Designing a minibinder against a DUF4352 domain-containing protein

The target is a DUF4352 domain-containing protein from a Sphingobacteriaceae bacterium.

Target sequence: MIPDSVTFSNHKVVLSIKNIKAKDVFNQPENDTSIEITYNLEVTNNDTINGKYIFINPKNFRLVLDNHHKLTHAFYNASGADPQSTTTSVGNIFNLPAKTKPVALDLFFADSVARVKINFK

Starting binder sequence: SPMPGLSPRERRILHRMNFYERVAQMLSNILRNLIRVARLYRQIRRLRGGGSEEAREQARDRRERMPELIDFIVNQVDLLVDFIRRNARRQ

Folding the sequences together gives this model.
Amino acid sequence: MIPDSVTFSNHKVVLSIKNIKAKDVFNQPENDTSIEITYNLEVTNNDTINGKYIFINPKNFRLVLDNHHKLTHAFYNASGADPQSTTTSVGNIFNLPAKTKPVALDLFFADSVARVKINFK
Amino acid sequence: SPMPGLSPRERRILHRMNFYERVAQMLSNILRNLIRVARLYRQIRRLRGGGSEEAREQARDRRERMPELIDFIVNQVDLLVDFIRRNARRQ
Repeated sequence: MIPDSVTFSNHKVVLSIKNIKAKDVFNQPENDTSIEITYNLEVTNNDTINGKYIFINPKNFRLVLDNHHKLTHAFYNASGADPQSTTTSVGNIFNLPAKTKPVALDLFFADSVARVKINFK
Repeated sequence: SPMPGLSPRERRILHRMNFYERVAQMLSNILRNLIRVARLYRQIRRLRGGGSEEAREQARDRRERMPELIDFIVNQVDLLVDFIRRNARRQ
């Protein structure tokens, strides 16, 4: 998997999707399967040393599927970064219906949105 | 068909392993965020004691983020509880 990154706020904020993985999950008692997507969120704050603390809550991110539906997270974790620092949060999870594939992730910061393409391997 | 090549017993084992792995990960994340609250609180106090208007402005900026972080952690706990409840009923 090759993660991509996007920038916000005139390059002051960089969000990178790292370590994206997929695995099959068997659900009881529904006796069906789903696909679990996990990823890490890396946040870089490029503001000057006296700049603002950045808190990224990925609650509003959406996983775009090959059938054009968009999913919310099953679980998510925030990242916060001081100016001139990078932090990473782990444990962001999407659950997908069987026979669907993720194609992109919509990232939101402030009033802006950017789309990162997702390619597995 | 779900997870071809696996017996029903193997599927139950994998389901339980995934459940415990997720619970552990969610708990760890929540704990780390509680530690982040403590660290942010200490940072705010140091900045307020710094004496400069720049330090006080930085302290206010961080203080404004504290409620957002706390609300976020509460939401994580709700998600964890919901996850456990769904899987307890399914087992």

Every structure and outcome here is a computed prediction, and none is a laboratory measurement.

Step 1. Problem: What does Arg12Lys, in the binder's first helix, do to the starting design, our initial reference? Solution: Expected binding stays about the same. Arg12 rests against target Gln28, which the lysine only grazes, so close contact here seems to matter little. The reference stands.

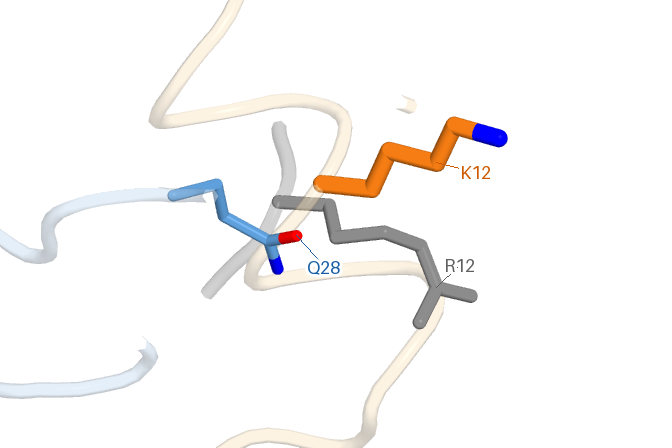
Arg12Lys beside target Gln28, with the old side chain in gray, the new one in orange and target residues in blue. Here and below, any dashes link polar atoms that lie close in one sampled model; some don't hold up in repeat predictions, and the text doesn't count them.

Step 2. Problem: How does the binder respond to Pro2Ala in its N-terminal loop? Solution: No real change is predicted. The proline only brushes target Thr33, and the alanine has no lasting partner. Binder Arg22 also slips off target Ile93, at no apparent cost. The mutation is not kept.

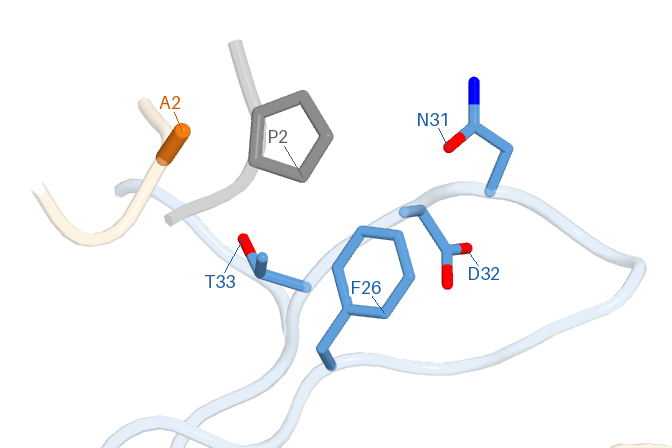
Pro2Ala with target Phe26, Asn31, Asp32 and Thr33.

Step 3. Problem: What follows from Asn33Asp in the first helix? Solution: The variant is expected to be a weaker binder and is set aside. Asn33 hydrogen-bonds to target Asn77, whereas aspartate merely skims target Ala78. Aspartate has a similar shape but carries a charge and lacks the amide's hydrogen-bond donor, which may explain the lost bond. New contacts with target Tyr53 and Tyr76 do not compensate.

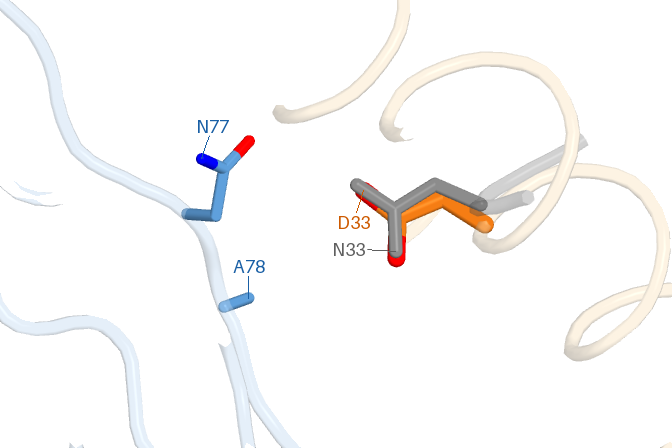
Asn33Asp with target Asn77 and Ala78.

Step 4. Problem: How does Met26Asn, in the middle of the first helix, fare? Solution: It is expected to give a stronger binder and becomes the reference. Both side chains lie against target Phe75, and the differences appear elsewhere. Binder Leu6 and Leu14 settle onto target Phe26, and binder Leu40 onto target Tyr53. Meanwhile binder Arg36 loses its bond to the target's Ala78 backbone, and binder Gln76 leaves target Phe75 and the Tyr76 backbone. Perhaps the shorter side chain lets the helices seat differently.

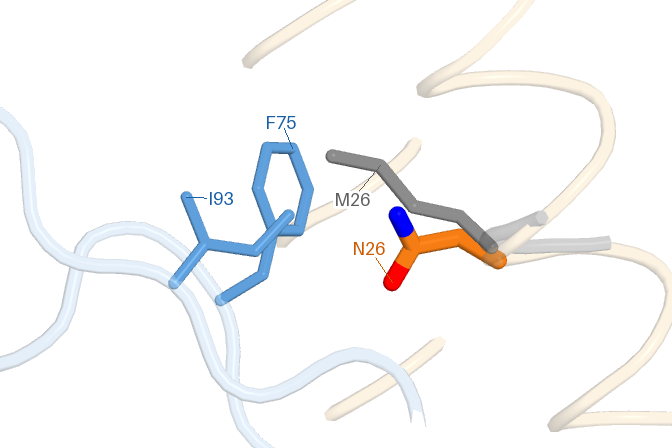
Met26Asn with target Phe75 and Ile93.

Step 5. Problem: What happens with Leu40Lys+Asp61Met, one mutation in each helix? Solution: A weaker binder is expected, so neither is kept. Lys40 stays on target Tyr53 and adds a salt bridge to target Asp82. Met61 stays on target Lys52 but cannot make the aspartate's hydrogen bond to the Tyr53 backbone. Binder Asn29 also loses its bond to target Asn77. These losses may outweigh the salt bridge, though the two mutations cannot be judged separately.

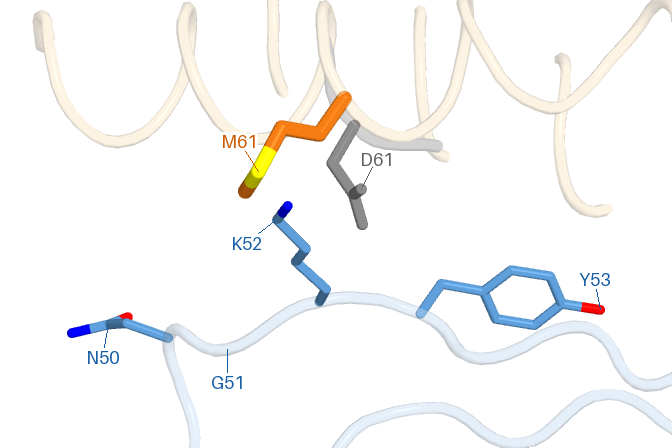
Asp61Met with target Asn50, Gly51, Lys52 and Tyr53.

Step 6. Problem: What is the effect of Arg11Lys, early in the first helix? Solution: Predicted binding is essentially unchanged, and the reference stays. Either long, positive side chain can lie against the ring of target Phe26. Binder Arg36 regains its bond to the target's Ala78 backbone without evident benefit.

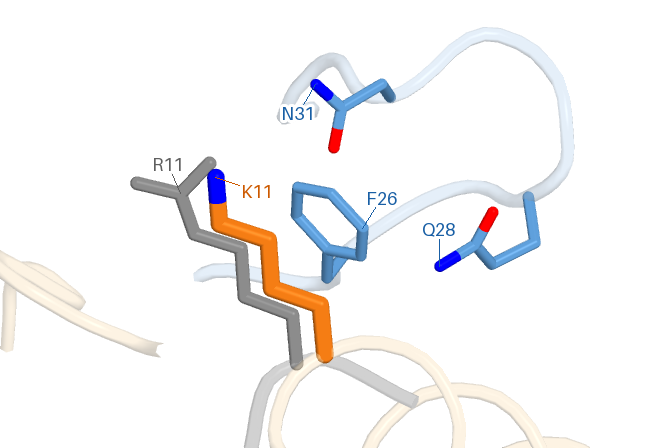
Arg11Lys with target Phe26, Gln28 and Asn31.

Step 7. Problem: Where does Gln58Ser+Arg90Trp, at opposite ends of the second helix, leave the design? Solution: It is expected to bind about as well as the reference and is not adopted. The short serine gives up Gln58's hydrogen bond to target Asn50, keeping only a light touch there and on Gly51. Arg90 leans on target Pro29, while tryptophan finds no stable partner. Both original contacts appear dispensable.

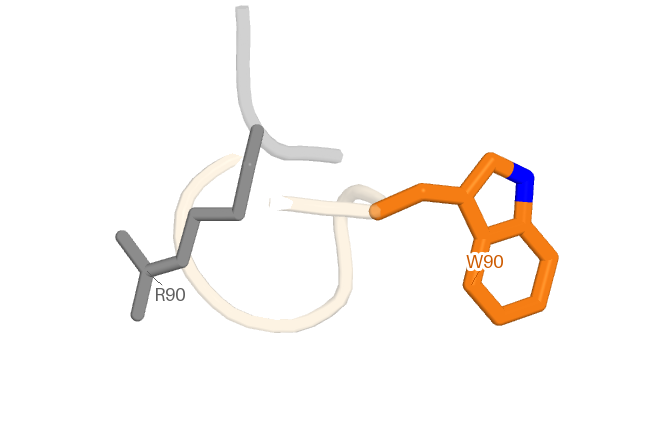
Arg90Trp, with the old binder superimposed on the new pose and no target residue near enough to draw.

Step 8. Problem: What comes of Arg22Trp in the first helix? Solution: The variant is expected to be a much weaker binder and is dropped. Arg22, despite sitting near the like charge of target Lys23, forms a salt bridge with target Glu36 and lies across target Phe75 and Ile93. With tryptophan, no reliable binding arrangement emerges. The site probably wants a flexible side chain with a positive tip, which a rigid, neutral ring cannot supply.

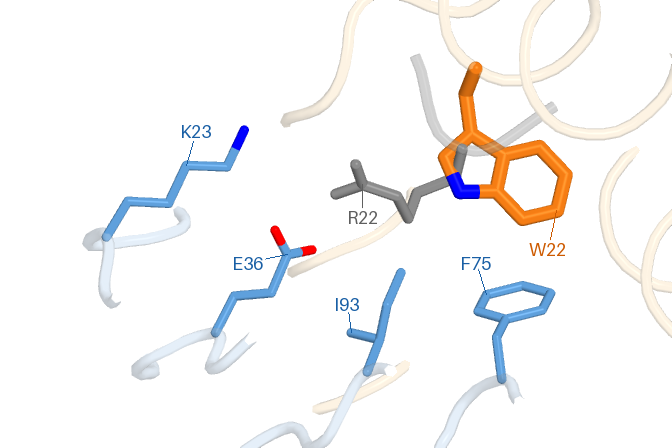
Arg22Trp, with the variant superimposed on the earlier design's pose, beside target Lys23, Glu36, Phe75 and Ile93.

Step 9. Problem: How does Arg22Thr+Phe83Ser, involving both helices, compare with the reference? Solution: Here a far weaker binder is expected, and the pair is discarded. The variant cannot be placed on the target with confidence. Threonine lacks the reach and charge to pair with target Glu36, and serine removes the ring that binder Phe83 sets against target Phe75. Step 8 makes the loss of Arg22 a plausible cause, but either mutation could contribute.

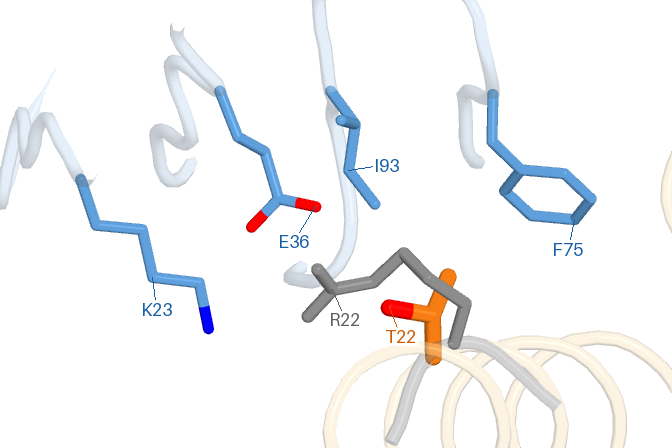
Arg22Thr with target Lys23, Glu36, Phe75 and Ile93.

Step 10. Problem: What does Met3Ile do in the N-terminal loop? Solution: The prediction hardly moves, and Met3 stays. The methionine has no consistent target contact, and isoleucine only brushes target Asp24 and Phe26. A new hydrogen bond from binder Arg11 to target Asn31 brings no clear gain.

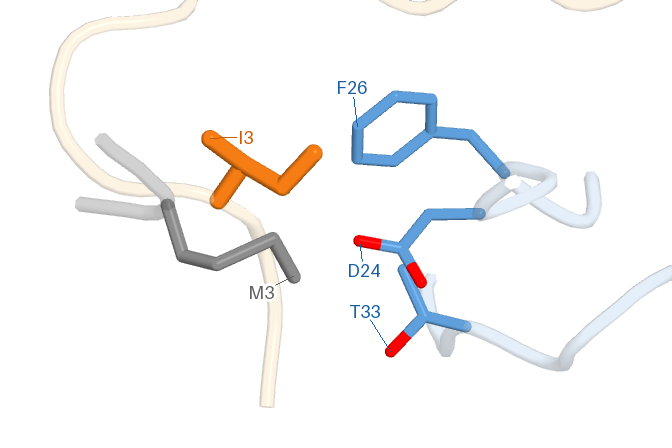
Met3Ile with target Asp24, Phe26 and Thr33.

Step 11. Problem: What results from Arg11Lys+Leu79Gln, one mutation in each helix? Solution: This variant is expected to be a stronger binder, and both mutations enter the reference. Lys11 keeps the contact with target Phe26, while Gln79 only grazes target Tyr76, against which the leucine rests. Arg11Lys alone is neutral in step 6, which points to Leu79Gln or to the combination. The contacts do not explain the gain.

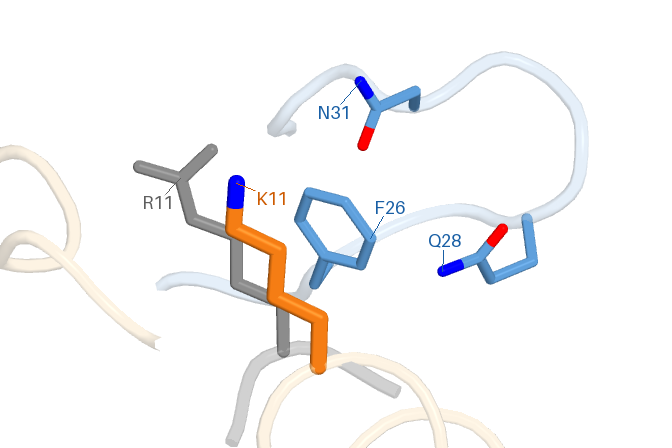
Arg11Lys with target Phe26, Gln28 and Asn31.

Step 12. Problem: How does Glu68Met, in the middle of the second helix, turn out? Solution: The expectation is a weaker binder, so Glu68 remains. Both side chains lie on target Phe55, but binder Asn29, Leu40 and Gln43 lose their hold on target Asn77, Tyr53 and Asp82, respectively. Binder Arg65 gains a salt bridge to target Asp82, and binder Gln79 settles on target Tyr76. A hydrophobic side chain looks natural beside a ring, yet here it seems to unsettle the first helix's contacts.

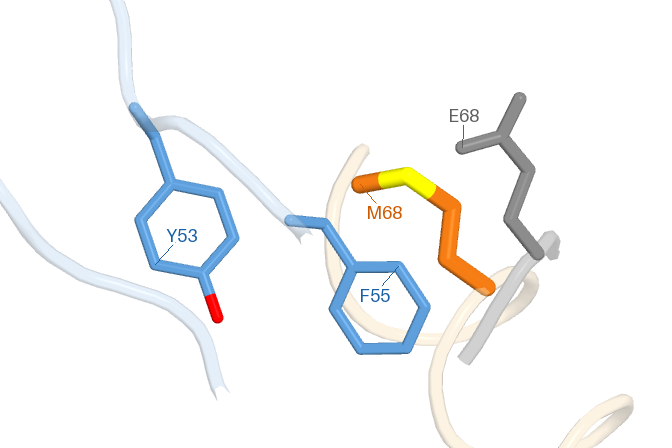
Glu68Met with target Tyr53 and Phe55.

Step 13. Problem: What about Glu68Ile+Phe83Ile, both in the second helix? Solution: A much weaker binder is expected, and neither mutation survives. No dependable pose is found for this variant. Short, branched isoleucines replace the polar glutamate on target Phe55 and the aromatic ring on target Phe75. Either could be responsible, since each position also figures in an earlier unfavorable step.

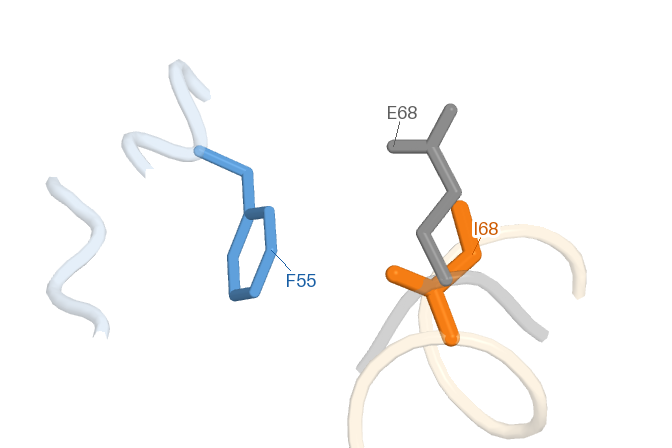
Glu68Ile with target Phe55.

Step 14. Problem: How does the design take Asn29Ile+Asn87Met, in the first and second helices? Solution: It is expected to be a far weaker binder, and the reference holds. Asn29 hydrogen-bonds to target Asn77 and the backbone of target Val90, while isoleucine can only rest against Asn77. Binder Gln76 also loses its bond to Asn77, and binder Phe72 leaves target Asn57. Position 87 has no lasting target contact either way, so suspicion falls on position 29, though this pair cannot prove it.

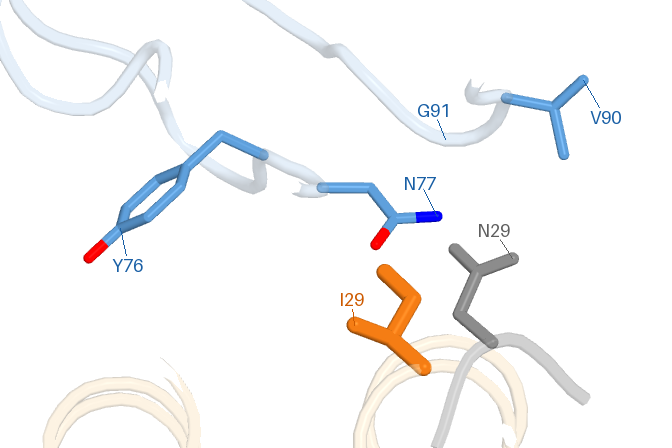
Asn29Ile with target Tyr76, Asn77, Val90 and Gly91.

Step 15. Problem: What does Met3Ile do on the current reference? Solution: Expected binding is level with the reference, which is retained. Met3 now lies on target Asp24 and Phe26, and isoleucine loses that contact. Together with step 10, this suggests the loop position contributes little.

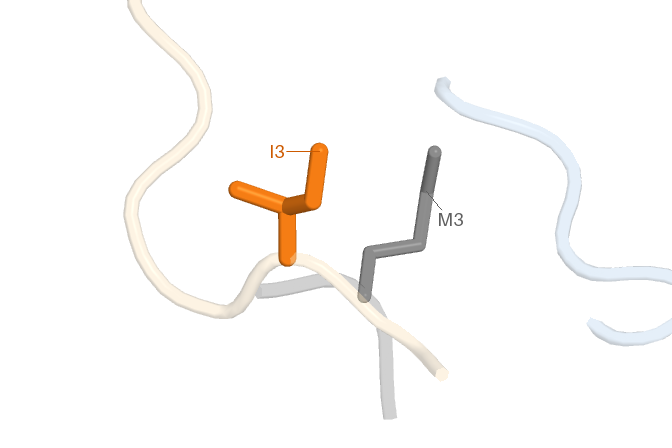
Met3Ile, with the old binder superimposed on the new pose and no target residue near enough to draw.

Step 16. Problem: What is the outcome of Glu68Gln in the second helix? Solution: The variant is expected to be neither stronger nor weaker and is not carried forward. Glutamine lies on target Phe55 just as glutamate does. Set beside methionine and isoleucine, it suggests that a long side chain with a polar tip matters here more than the charge.

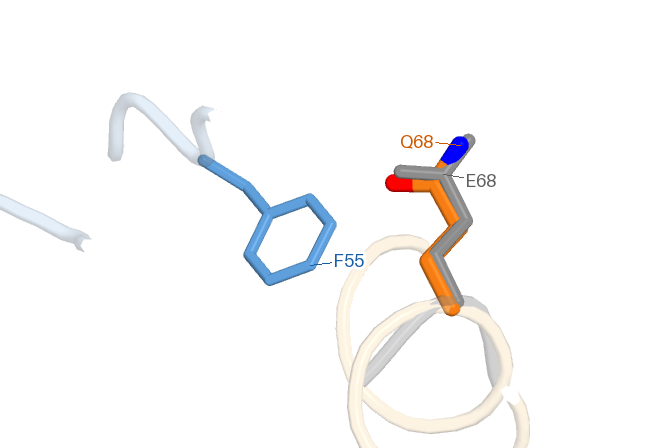
Glu68Gln with target Phe55.

Step 17. Problem: What does Asn29Ile do by itself in the first helix? Solution: It is expected to make a much weaker binder and is rejected. Isoleucine again touches target Asn77 but cannot hydrogen-bond to it or to the target's Val90 backbone. A restored bond from binder Arg36 to the target's Ala78 backbone does not make up for this. The mutation alone is thus enough for a loss like that in step 14, probably because these polar partners need the amide.

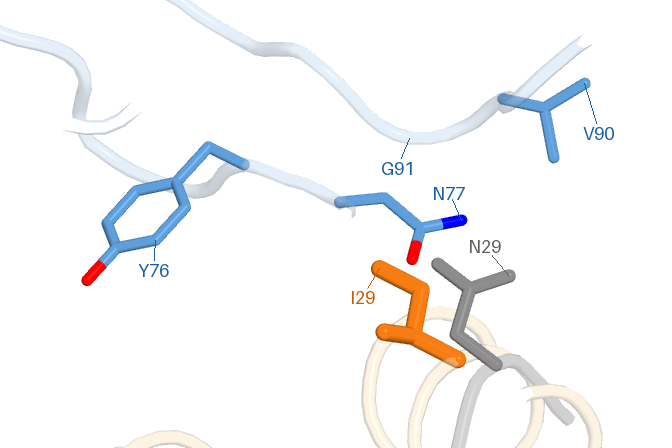
Asn29Ile with target Tyr76, Asn77, Val90 and Gly91.

Step 18. Problem: How does Arg90Gly, near the binder's C-terminus, compare? Solution: No appreciable difference is predicted, and Arg90 stays. The arginine rests on target Pro29 and forms a salt bridge with target Glu30, while glycine only skims target Gln28 and Pro29. A salt bridge at the edge of the interface, probably exposed to water, seems to add little.

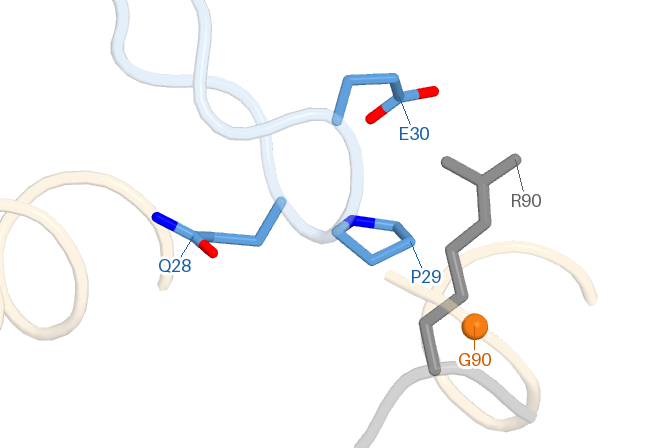
Arg90Gly with target Gln28, Pro29 and Glu30.

The best design is the reference from step 11, carrying Arg11Lys+Met26Asn+Leu79Gln. It is expected to be a much stronger binder than the starting design, and its interface is predicted with confidence.

Final binder sequence: SPMPGLSPREKRILHRMNFYERVAQNLSNILRNLIRVARLYRQIRRLRGGGSEEAREQARDRRERMPELIDFIVNQVDQLVDFIRRNARRQ

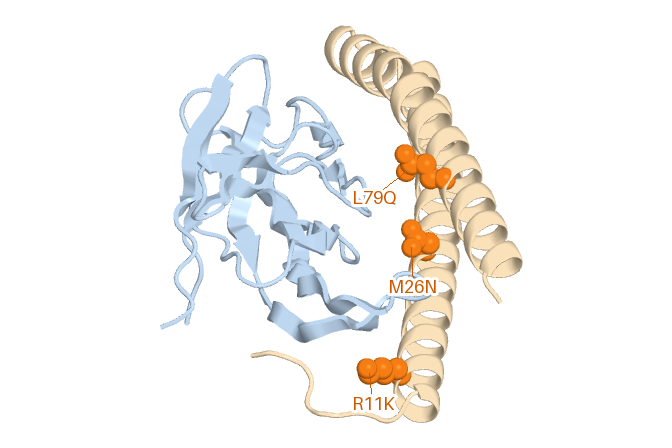
The whole final complex, with the target in pale blue, the binder in pale orange and the side chains that differ from the start as orange spheres.

What does this target want from a binder? The predictions favor amides around target Asn77: binder Asn29, which also bonds to the target's Val90 backbone, and binder Asn33, joined by binder Gln76. They also favor a long, positive side chain at binder position 22, where arginine reaches target Glu36 while covering Phe75 and Ile93.

The target's aromatic rings do not always call for hydrophobic partners. Asparagine is preferred to methionine at binder position 26, beside target Phe75, and glutamate or glutamine at position 68, on target Phe55. Glutamine at position 79, near target Tyr76, is favored in the company of Lys11. Binder Phe83 on target Phe75, and binder Leu40 and Asp61 at target Tyr53, are prudent to keep, although they change only in paired mutations. Binder positions 2, 3, 11, 12, 58 and 90 tolerate the replacements tried.

The predictions argue against isoleucine at binder position 29, aspartate at 33, tryptophan at 22 and methionine at 68, each of which trades away polar chemistry that this surface appears to need.